Nanobody substitutions against Escherichia coli YbdZ

The starting nanobody covers a mixed surface on the enterobactin biosynthesis protein YbdZ of Escherichia coli: one face of a helix, the exposed edge of a strand and the neighbouring loops. Every structure and binding effect described here is computed, not measured.

Target sequence: MAFSNPFDDPQGAFYILRNAQGQFSLWPQQCVLPAGWDIVCQPQSQASCQQWLEAHWRTLTPTNFTQLQEAQ

Starting binder: EVQLVESGGRLVRTGGSLRLSCAASGRTSNILAMGWFRQAPGKEREVVAAIYRSSGDIWHADFVKGRFTISRDNAKNTVYLQMNSLKPEDTAVYYCAAAGFNPETGLLVDYWGQGTQVTVSS

Here is the predicted structure of the unmutated complex.
């Protein structure tokens, strides 16, 4: 049975995408790439994507980490 | 989703010490960084300290260096802020924050706790 959430798949592989505003997304390799986002890494495990982001993600603004706030 | 719960805020005297805690629950495997922000009445929220989850790399704002220290537990799901040599200017609501991937969208977003009040009296 396939996982309903791709992030729950232990075999899942993800692109790392970045847009013009500098925001990042993990994107499942099996999904159609969204418009307005550039591929910055070929698909790899979620853990490898996290390591890449920790090495390359430098955004820490005075008021937030990511410029995006999760809805409450 | 990720939930963050702060604790430890209270009234302390100038020069005192206080330790804040923040526990993360939910899909904590998606978290890249955790940290502390604060907001005094009438001011913008400002970053105090951060810790990257996997590397353990730490960052502190210049205005707290030598006085505050961020740390975490071995499971990497709870972070602490040890606050020493407190001043009245440190009075604020302290918020725990995390940067993590939203599993519904894949976006790297901020998650916020409800905040804990720290009041430093003269």
């Amino acid at each position: 049975m396939a996982f309903s959430n791709p992030f729950d798949d232990p075999q899942g592989a993800f692109y790392i995408l970045r847009n013009a505003q500098g925001q990042f997304s993990l994107w499942p390799q099996q999904c159609v790439l969204p418009a307005g986002w550039d591929i910055v890494c070929q698909p790899q495990s979620q853990a490898s994507c996290q390591q890449w982001l920790e090495a390359h993600w430098r955004t820490l603004t005075p008021t937030n980490f990511t410029q995006l706030q999760e809805a409450q | 989703e990720v939930q963050l719960v702060e604790s430890g805020g209270r009234l302390v005297r100038t020069g005192g010490s206080l330790r804040l805690s923040c526990a993360a629950s939910g899909r904590t495997s998606n978290i890249l960084a955790m940290g502390w922000f604060r907001q005094a009445p009438g001011k913008e929220r400002e970053v105090v300290a951060a810790i990257y989850r996997s590397s353990g790399d730490i960052w502190h704002a210049d205005f707290v260096k030598g006085r505050f220290t961020i740390s975490r537990d071995n499971a990497k799901n709870t972070v602490y802020l040890q606050m020493n040599s407190l001043k009245p200017e440190d009075t604020a609501v302290y918020y725990c924050a995390a940067a993590g991937f939203n599993p519904e969208t894949g976006l790297l977003v901020d998650y916020w706790g409800q905040g804990t009040q720290v009041t430093v009296s003269s």

Numbering runs sequentially along each chain, not by an antibody scheme, and residues are the binder's unless identified as the target's. The binding loops CDR1 and CDR2 lie along the target helix from Gln46 to Trp57. CDR3 pairs with the backbone of target Phe24 and Leu26 and reaches target Phe65 and Thr66. Each mutant is made from the running best, initially this design.

1. With phenylalanine in place of Ser29, serine in place of Asn30, arginine in place of Ser54 and valine in place of Asp110, the binder is predicted to grip the target better. Asp110 hydrogen-bonds to target Phe65 and Thr66, whereas Val110 rests against target Leu68 and Glu70 and pairs backbones with target Gln69 and Ala71. Valine plausibly suits this extended pairing and removes a negative charge near the acidic tail. Phe29 adds packing against target Gln46, Arg54 reaches target Ala47 and Gln50, and Ser30 gives up contacts with target Phe7 and Gln46. Credit cannot be divided, and all four carry forward.

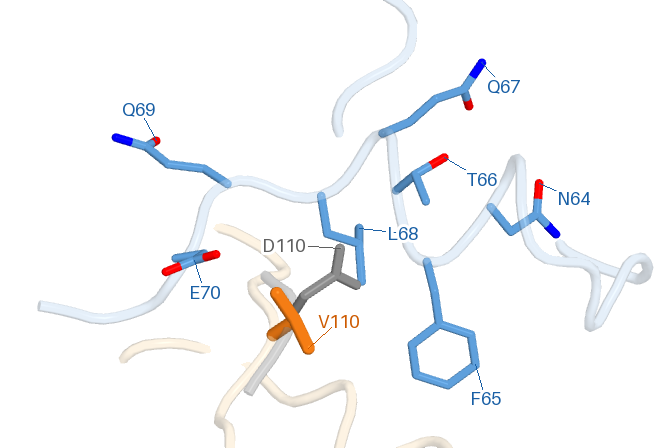
Valine in place of Asp110 beside target Asn64 to Glu70, with the old side chain gray, the new one orange and target residues blue. Here and below, any dashes link polar atoms that lie close in one sampled model; the description keeps to bonds found in a majority of the models.

2. With serine in place of Phe29, valine in place of Leu32 and glycine in place of Val109, the modelled binder plausibly binds worse. Leu32 spans target Gln50, Leu53, Glu54 and Trp57, but valine reaches only target Leu53. The other substitutions shed packing against target Gln46, Gln69 and Ala71, so lost surface coverage is the likely cost.

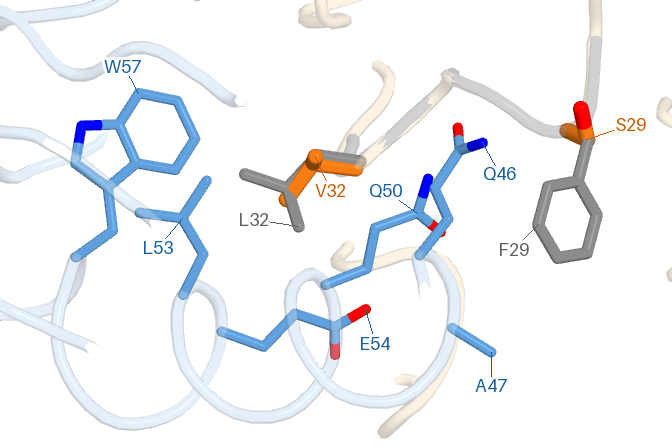
Valine in place of Leu32 and serine in place of Phe29, near target Gln46, Gln50 and Leu53.

3. Built into the running best, valine in place of Leu32 and leucine in place of Phe101 roughly preserve predicted binding. Val32 again covers less of the helix. Leu101 keeps target Leu26 and Leu53, exchanging target Phe7 and Ser25 for Gln50. The aromatic ring appears dispensable, but the mutant is not carried forward.

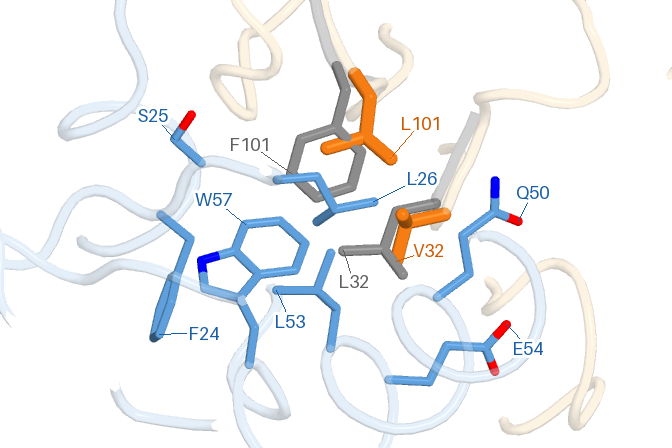
Leucine in place of Phe101 and valine in place of Leu32, near target Leu26, Gln50 and Leu53.

4. Leucine in place of Phe29, asparagine in place of Arg54 and serine in place of Val109, versus the running best: the predicted advantage probably lies with the running best. Asn54 hydrogen-bonds to target Gln50 and Glu54 but misses target Ala47. Leu29 loses target Gln46 and Ser109 loses target Gln69, so the polar contacts may not repay the missing packing.

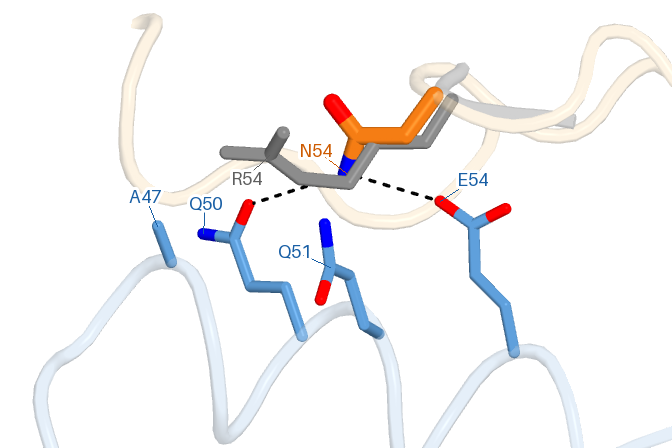
Asparagine in place of Arg54, near target Ala47, Gln50 and Glu54.

5. Applied together, asparagine in place of both Ser30 and Arg53, histidine in place of Pro103 and tryptophan in place of Val109 are predicted to be about neutral for binding. The asparagines add hydrogen bonds to target Gln46, Gln50 and Glu54, and Trp109 spreads onto target Glu70. Losses may offset these gains: His103 leaves target Phe7, and Phe29 and Tyr52 lose hydrogen bonds to the helix. The running best stays.

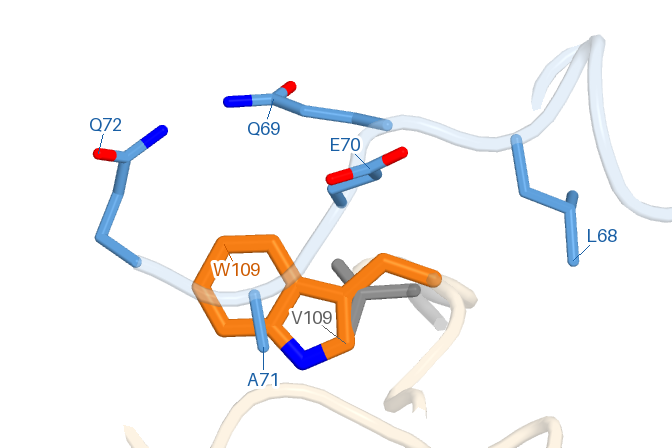
Tryptophan in place of Val109, beside target Leu68 to Gln72.

6. With valine in place of Leu32, glycine in place of Tyr52, tryptophan in place of Arg53 and isoleucine in place of Leu107, the predicted grip is worse. Tyr52 lies against target Glu54, Trp57 and Leu60, and glycine leaves almost none of that contact. Val32 also withdraws from target Trp57, and Ile107 from target Gln23. Uncovering the end of the helix is a plausible cause.

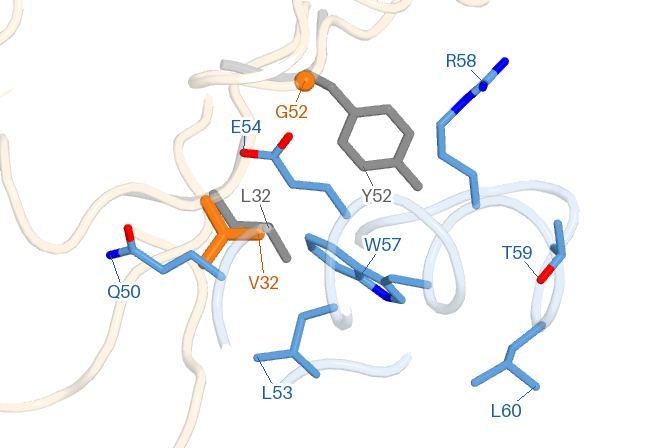
Valine in place of Leu32 and glycine in place of Tyr52, near target Leu53, Glu54 and Trp57.

7. Given tyrosine in place of Ile51 and isoleucine in place of Trp59, the binder is expected to bind about as well as before. Position 51 only grazes target Leu60 with either side chain, while position 59 moves from target Pro62 to Leu60. This looks like an even exchange of nonpolar contacts, and neither substitution is kept.

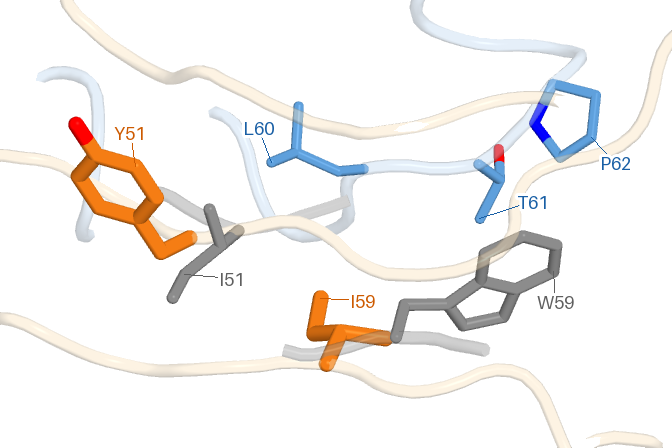
Isoleucine in place of Trp59 and tyrosine in place of Ile51, near target Leu60 to Pro62.

8. Introduced into the running best, glycine in place of Tyr52, serine in place of Pro103 and threonine in place of Val109 probably loosen predicted binding. Ser103 keeps a backbone hydrogen bond to target Asn5 but leaves target Phe7, and Thr109 shifts from target Gln69 to Glu70. The likeliest liability is Gly52, which again surrenders the ring's packing against the helix.

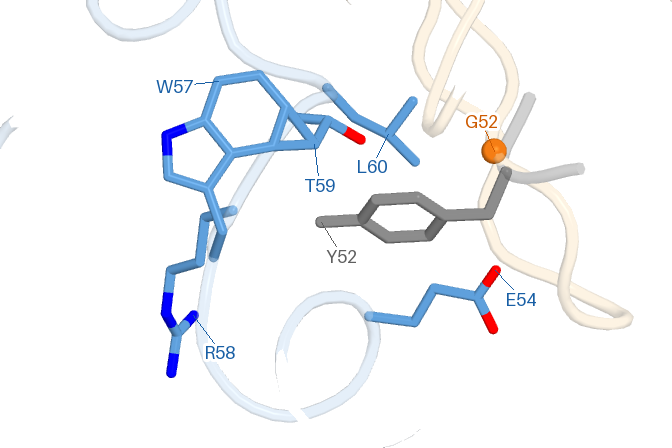
Glycine in place of Tyr52, near target Glu54, Trp57 and Leu60.

9. Lysine in place of Ala50, tryptophan in place of Arg53, glutamine in place of Arg54 and arginine in place of Val110, versus the running best: a large predicted advantage to the running best. The mutant cannot be placed reliably on the target, so its contacts are unknown. Ala50 and Val110 normally meet target Leu60 and Leu68, respectively, where long charged side chains may fit poorly.

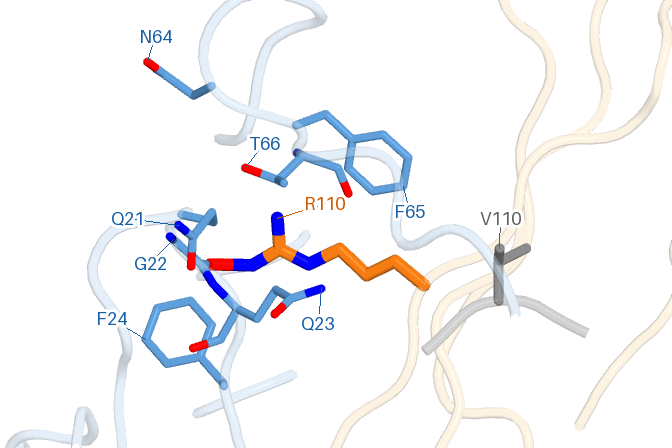
Arginine in place of Val110, with target Gln21 to Phe24 and Asn64 to Thr66.

10. Applied to this binder, leucine in place of Phe101, glycine in place of Glu104 and isoleucine in place of Leu107 are predicted to benefit binding. Leu101 holds target Leu26 and gains Gln50 while releasing target Phe7, Ser25 and Leu53. Ile107 retains only target Trp37, and position 104 remains peripheral. These sparser contacts do not explain the gain. Glycine may let the loop settle differently, and elsewhere Arg54 now meets target Gln51 and Asp57 meets target Arg58. All three substitutions carry forward.

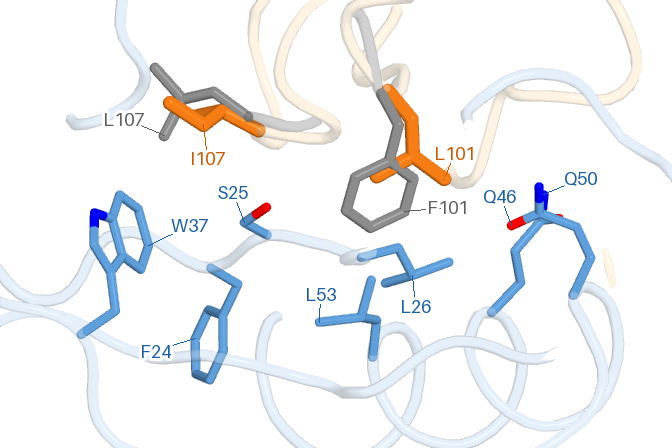
Leucine in place of Phe101 and isoleucine in place of Leu107, near target Leu26, Trp37 and Gln50.

11. With isoleucine in place of Ser30, histidine in place of Arg53 and serine in place of Thr105, the binder is predicted to grip less well. Ile30 gains packing against target Gln50, but Phe29 and Leu32 lose their contacts with it, and His53 stays marginal. Ser105 lacks the hydrogen bond that the Thr105 backbone makes to target Ser25, which may weaken the hold on the strand.

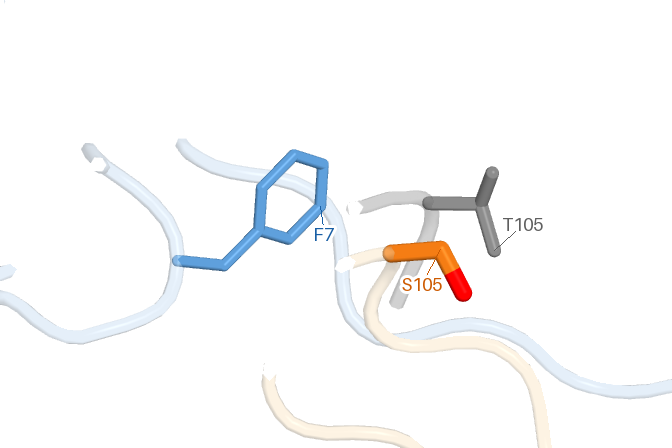
Serine in place of Thr105, near target Phe7.

12. With asparagine in place of Arg54 and arginine in place of Asp57, the modelled binder plausibly binds worse. Asp57 forms a salt bridge with target Arg58, and the substitution brings two positive charges together instead. Asn54 bonds to target Glu54 but abandons target Ala47, Gln50 and Gln51. Repulsion and shorter reach could both contribute.

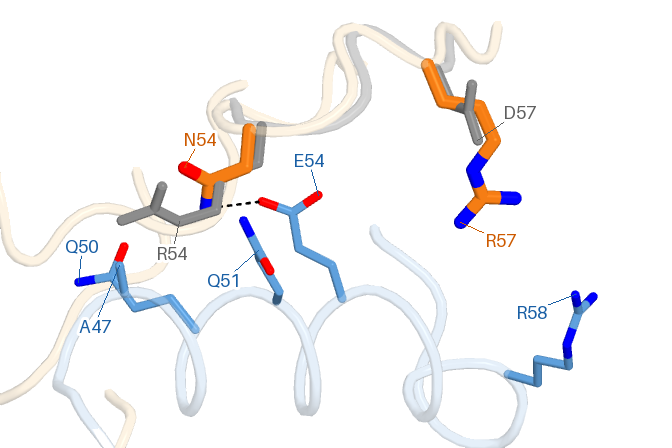
Asparagine in place of Arg54 and arginine in place of Asp57, near target Gln50, Glu54 and Arg58.

13. Built into the running best, tryptophan in place of Pro103 and methionine in place of Val110 loosen predicted binding. Trp103 leans on target Asn5 but loses the backbone hydrogen bond to it. Met110 keeps the backbone pairing with the tail while exchanging target Glu70 for Phe65. The extra bulk may be awkward at either site.

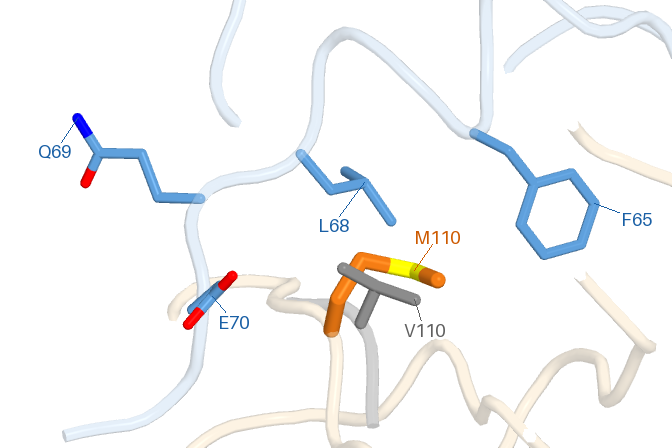
Methionine in place of Val110, near target Phe65, Leu68 and Glu70.

14. Histidine in place of Ser30, arginine in place of Tyr52 and asparagine in place of Gly106, versus the running best: predicted binding favors the running best. Yet all three add hydrogen bonds, His30 to target Gln46, Arg52 to target Glu54 and Trp57, and Asn106 to target Phe7, Ser25 and Leu26. Those additions do not account for the result. One possibility is that Arg52 is unwelcome near positively charged target Arg58, against which neither position 52 nor Asp57 now packs.

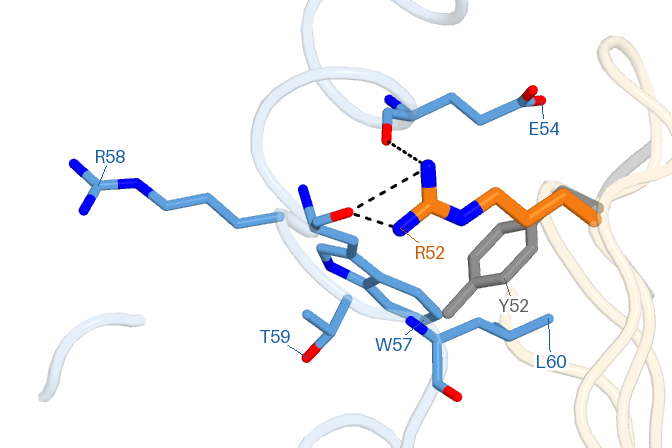
Arginine in place of Tyr52, near target Glu54, Trp57 and Arg58.

15. Applied together, asparagine in place of Arg53 and methionine in place of Thr105 are predicted to be detrimental to binding. Position 53 only brushes target Glu54 before and after. Met105 keeps the backbone hydrogen bond to target Ser25 and adds contact with target Trp27. The contacts leave this loss unexplained.

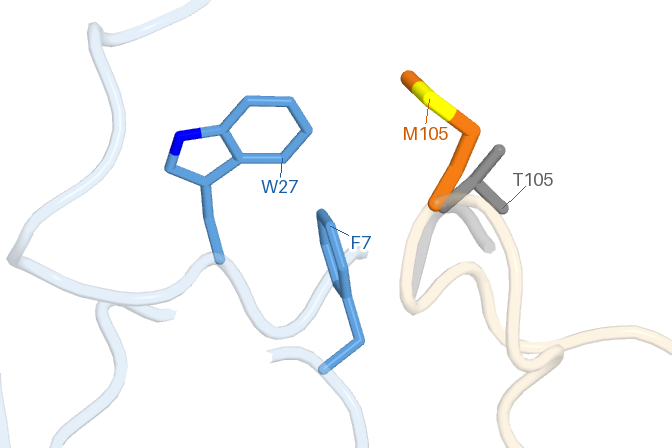
Methionine in place of Thr105, near target Phe7 and Trp27.

16. With valine in place of Tyr52, serine in place of Pro103, threonine in place of Val109 and alanine in place of Val110, the predicted grip is about the same. Val52 loses target Arg58 but, unlike glycine, still covers target Glu54 and Trp57. Ser103 and Ala110 keep their predecessors' contacts, and Thr109 stays on the tail. Smaller side chains seem tolerable when the main packing and backbone pairing survive. The running best is unchanged.

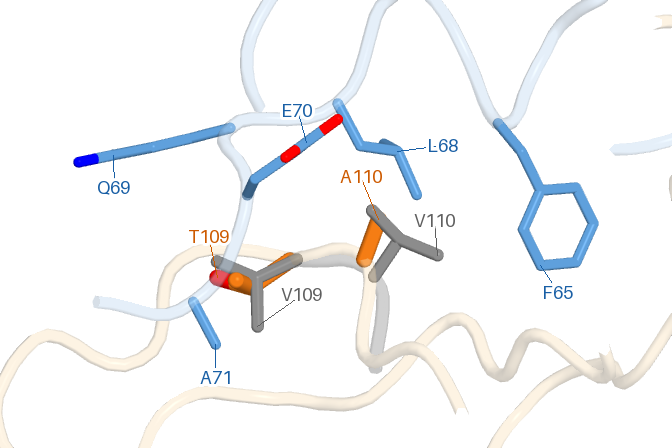
Alanine in place of Val110 and threonine in place of Val109, beside target Leu68 to Ala71.

17. Given valine in place of Met34 and serine in place of Pro103, the modelled binder plausibly binds better. Position 34 hardly reaches target Phe65 in either form. At position 103, a side-chain hydrogen bond to target Asn5 replaces the backbone one. The hydroxyl may help, but Ser103 lacks this bond in mutants 8 and 16, and Val34 could act through the binder's internal packing. Both carry forward.

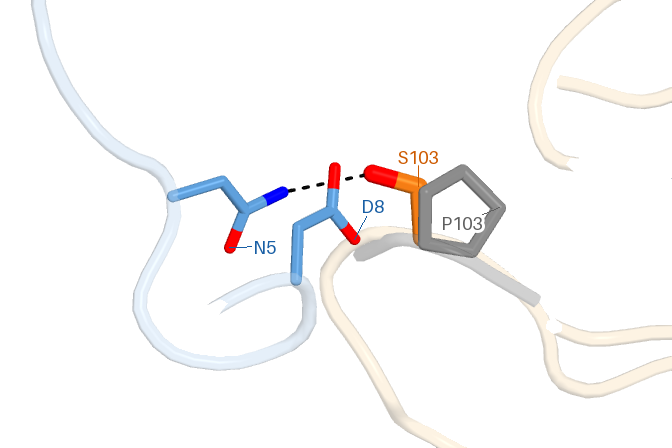
Serine in place of Pro103, near target Asn5 and Asp8.

18. Introduced into the running best, serine in place of Phe29, valine in place of Leu32, tryptophan in place of Arg53 and phenylalanine in place of Leu101 loosen predicted binding. Target Gln50 loses packing from positions 32 and 101, along with the hydrogen bond that Arg53 makes in the running best. Ser29 leaves target Asp8. Phe101 regains target Leu53, apparently too little compensation.

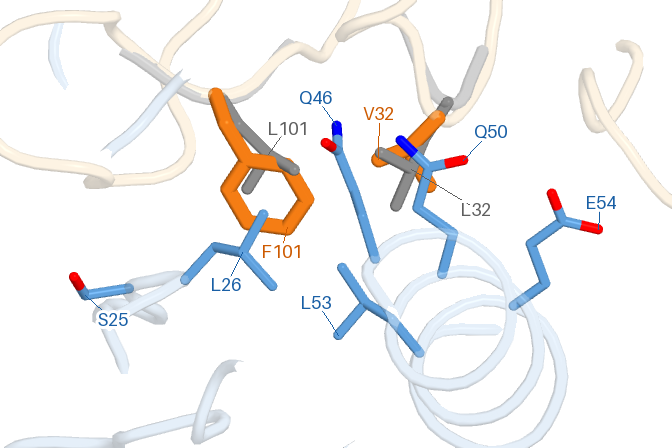
Phenylalanine in place of Leu101 and valine in place of Leu32, near target Leu26, Gln50 and Leu53.

19. Glutamine in place of Tyr52, tyrosine in place of Arg53 and tryptophan in place of Gly104, versus the running best: the running best leads by a wide margin in predicted binding. Gln52 bonds to the backbone of target Arg58 but leaves target Trp57. Target Gln50 loses hydrogen bonds from positions 53 and 54 and packing from Leu101. Trp104 adds bulk with little contact, so a strained loop may compound the losses on the helix.

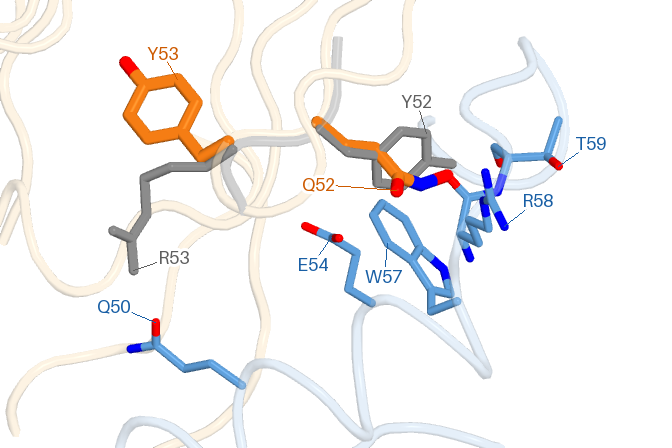
Glutamine in place of Tyr52 and tyrosine in place of Arg53, near target Gln50, Glu54 and Trp57.

The overall best is mutant 17, which accumulates Phe29, Ser30, Val34, Arg54, Leu101, Ser103, Gly104, Ile107 and Val110. It is predicted to bind far better than the starting design, with moderate confidence in its modelled interface.

Final binder: EVQLVESGGRLVRTGGSLRLSCAASGRTFSILAVGWFRQAPGKEREVVAAIYRRSGDIWHADFVKGRFTISRDNAKNTVYLQMNSLKPEDTAVYYCAAAGLNSGTGILVVYWGQGTQVTVSS

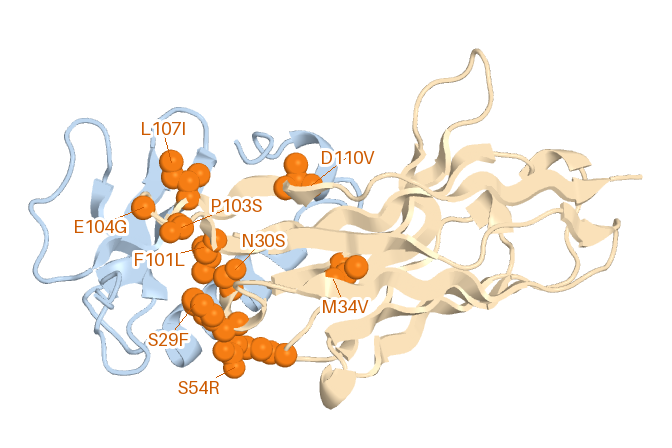
The whole final complex, with the target pale blue, the binder pale orange and side chains that differ from the start as orange spheres.

Because every mutant combines substitutions, preferences at single positions remain inferences. Along the target helix, the predictions favor side chains large enough to surround target Gln50 and cover target Glu54 and Trp57: an aromatic residue at binder position 29, leucine at 32 and 101, arginine at 53 and 54, and tyrosine at 52, where valine also seems tolerable. An acidic residue at 57 complements target Arg58, as the unvaried Arg27 complements target Asp8.

In CDR3, the predictions favor preserving backbone pairing: Gly106 and Leu108 with target Leu26 and Phe24, and position 110 with target Gln69 and Ala71. A small nonpolar side chain suits 110, while serine at 103, glycine at 104, threonine at 105 and an aliphatic residue at 107, against target Trp37, accompany the best predicted binding. The predictions disfavor glycine or long polar side chains at 52, shorter side chains at 29 and 54, positive charge at 57 and possibly at 50 and 110, and bulky rings at 53 and 104. They give little reason to trade existing packing for extra hydrogen bonds.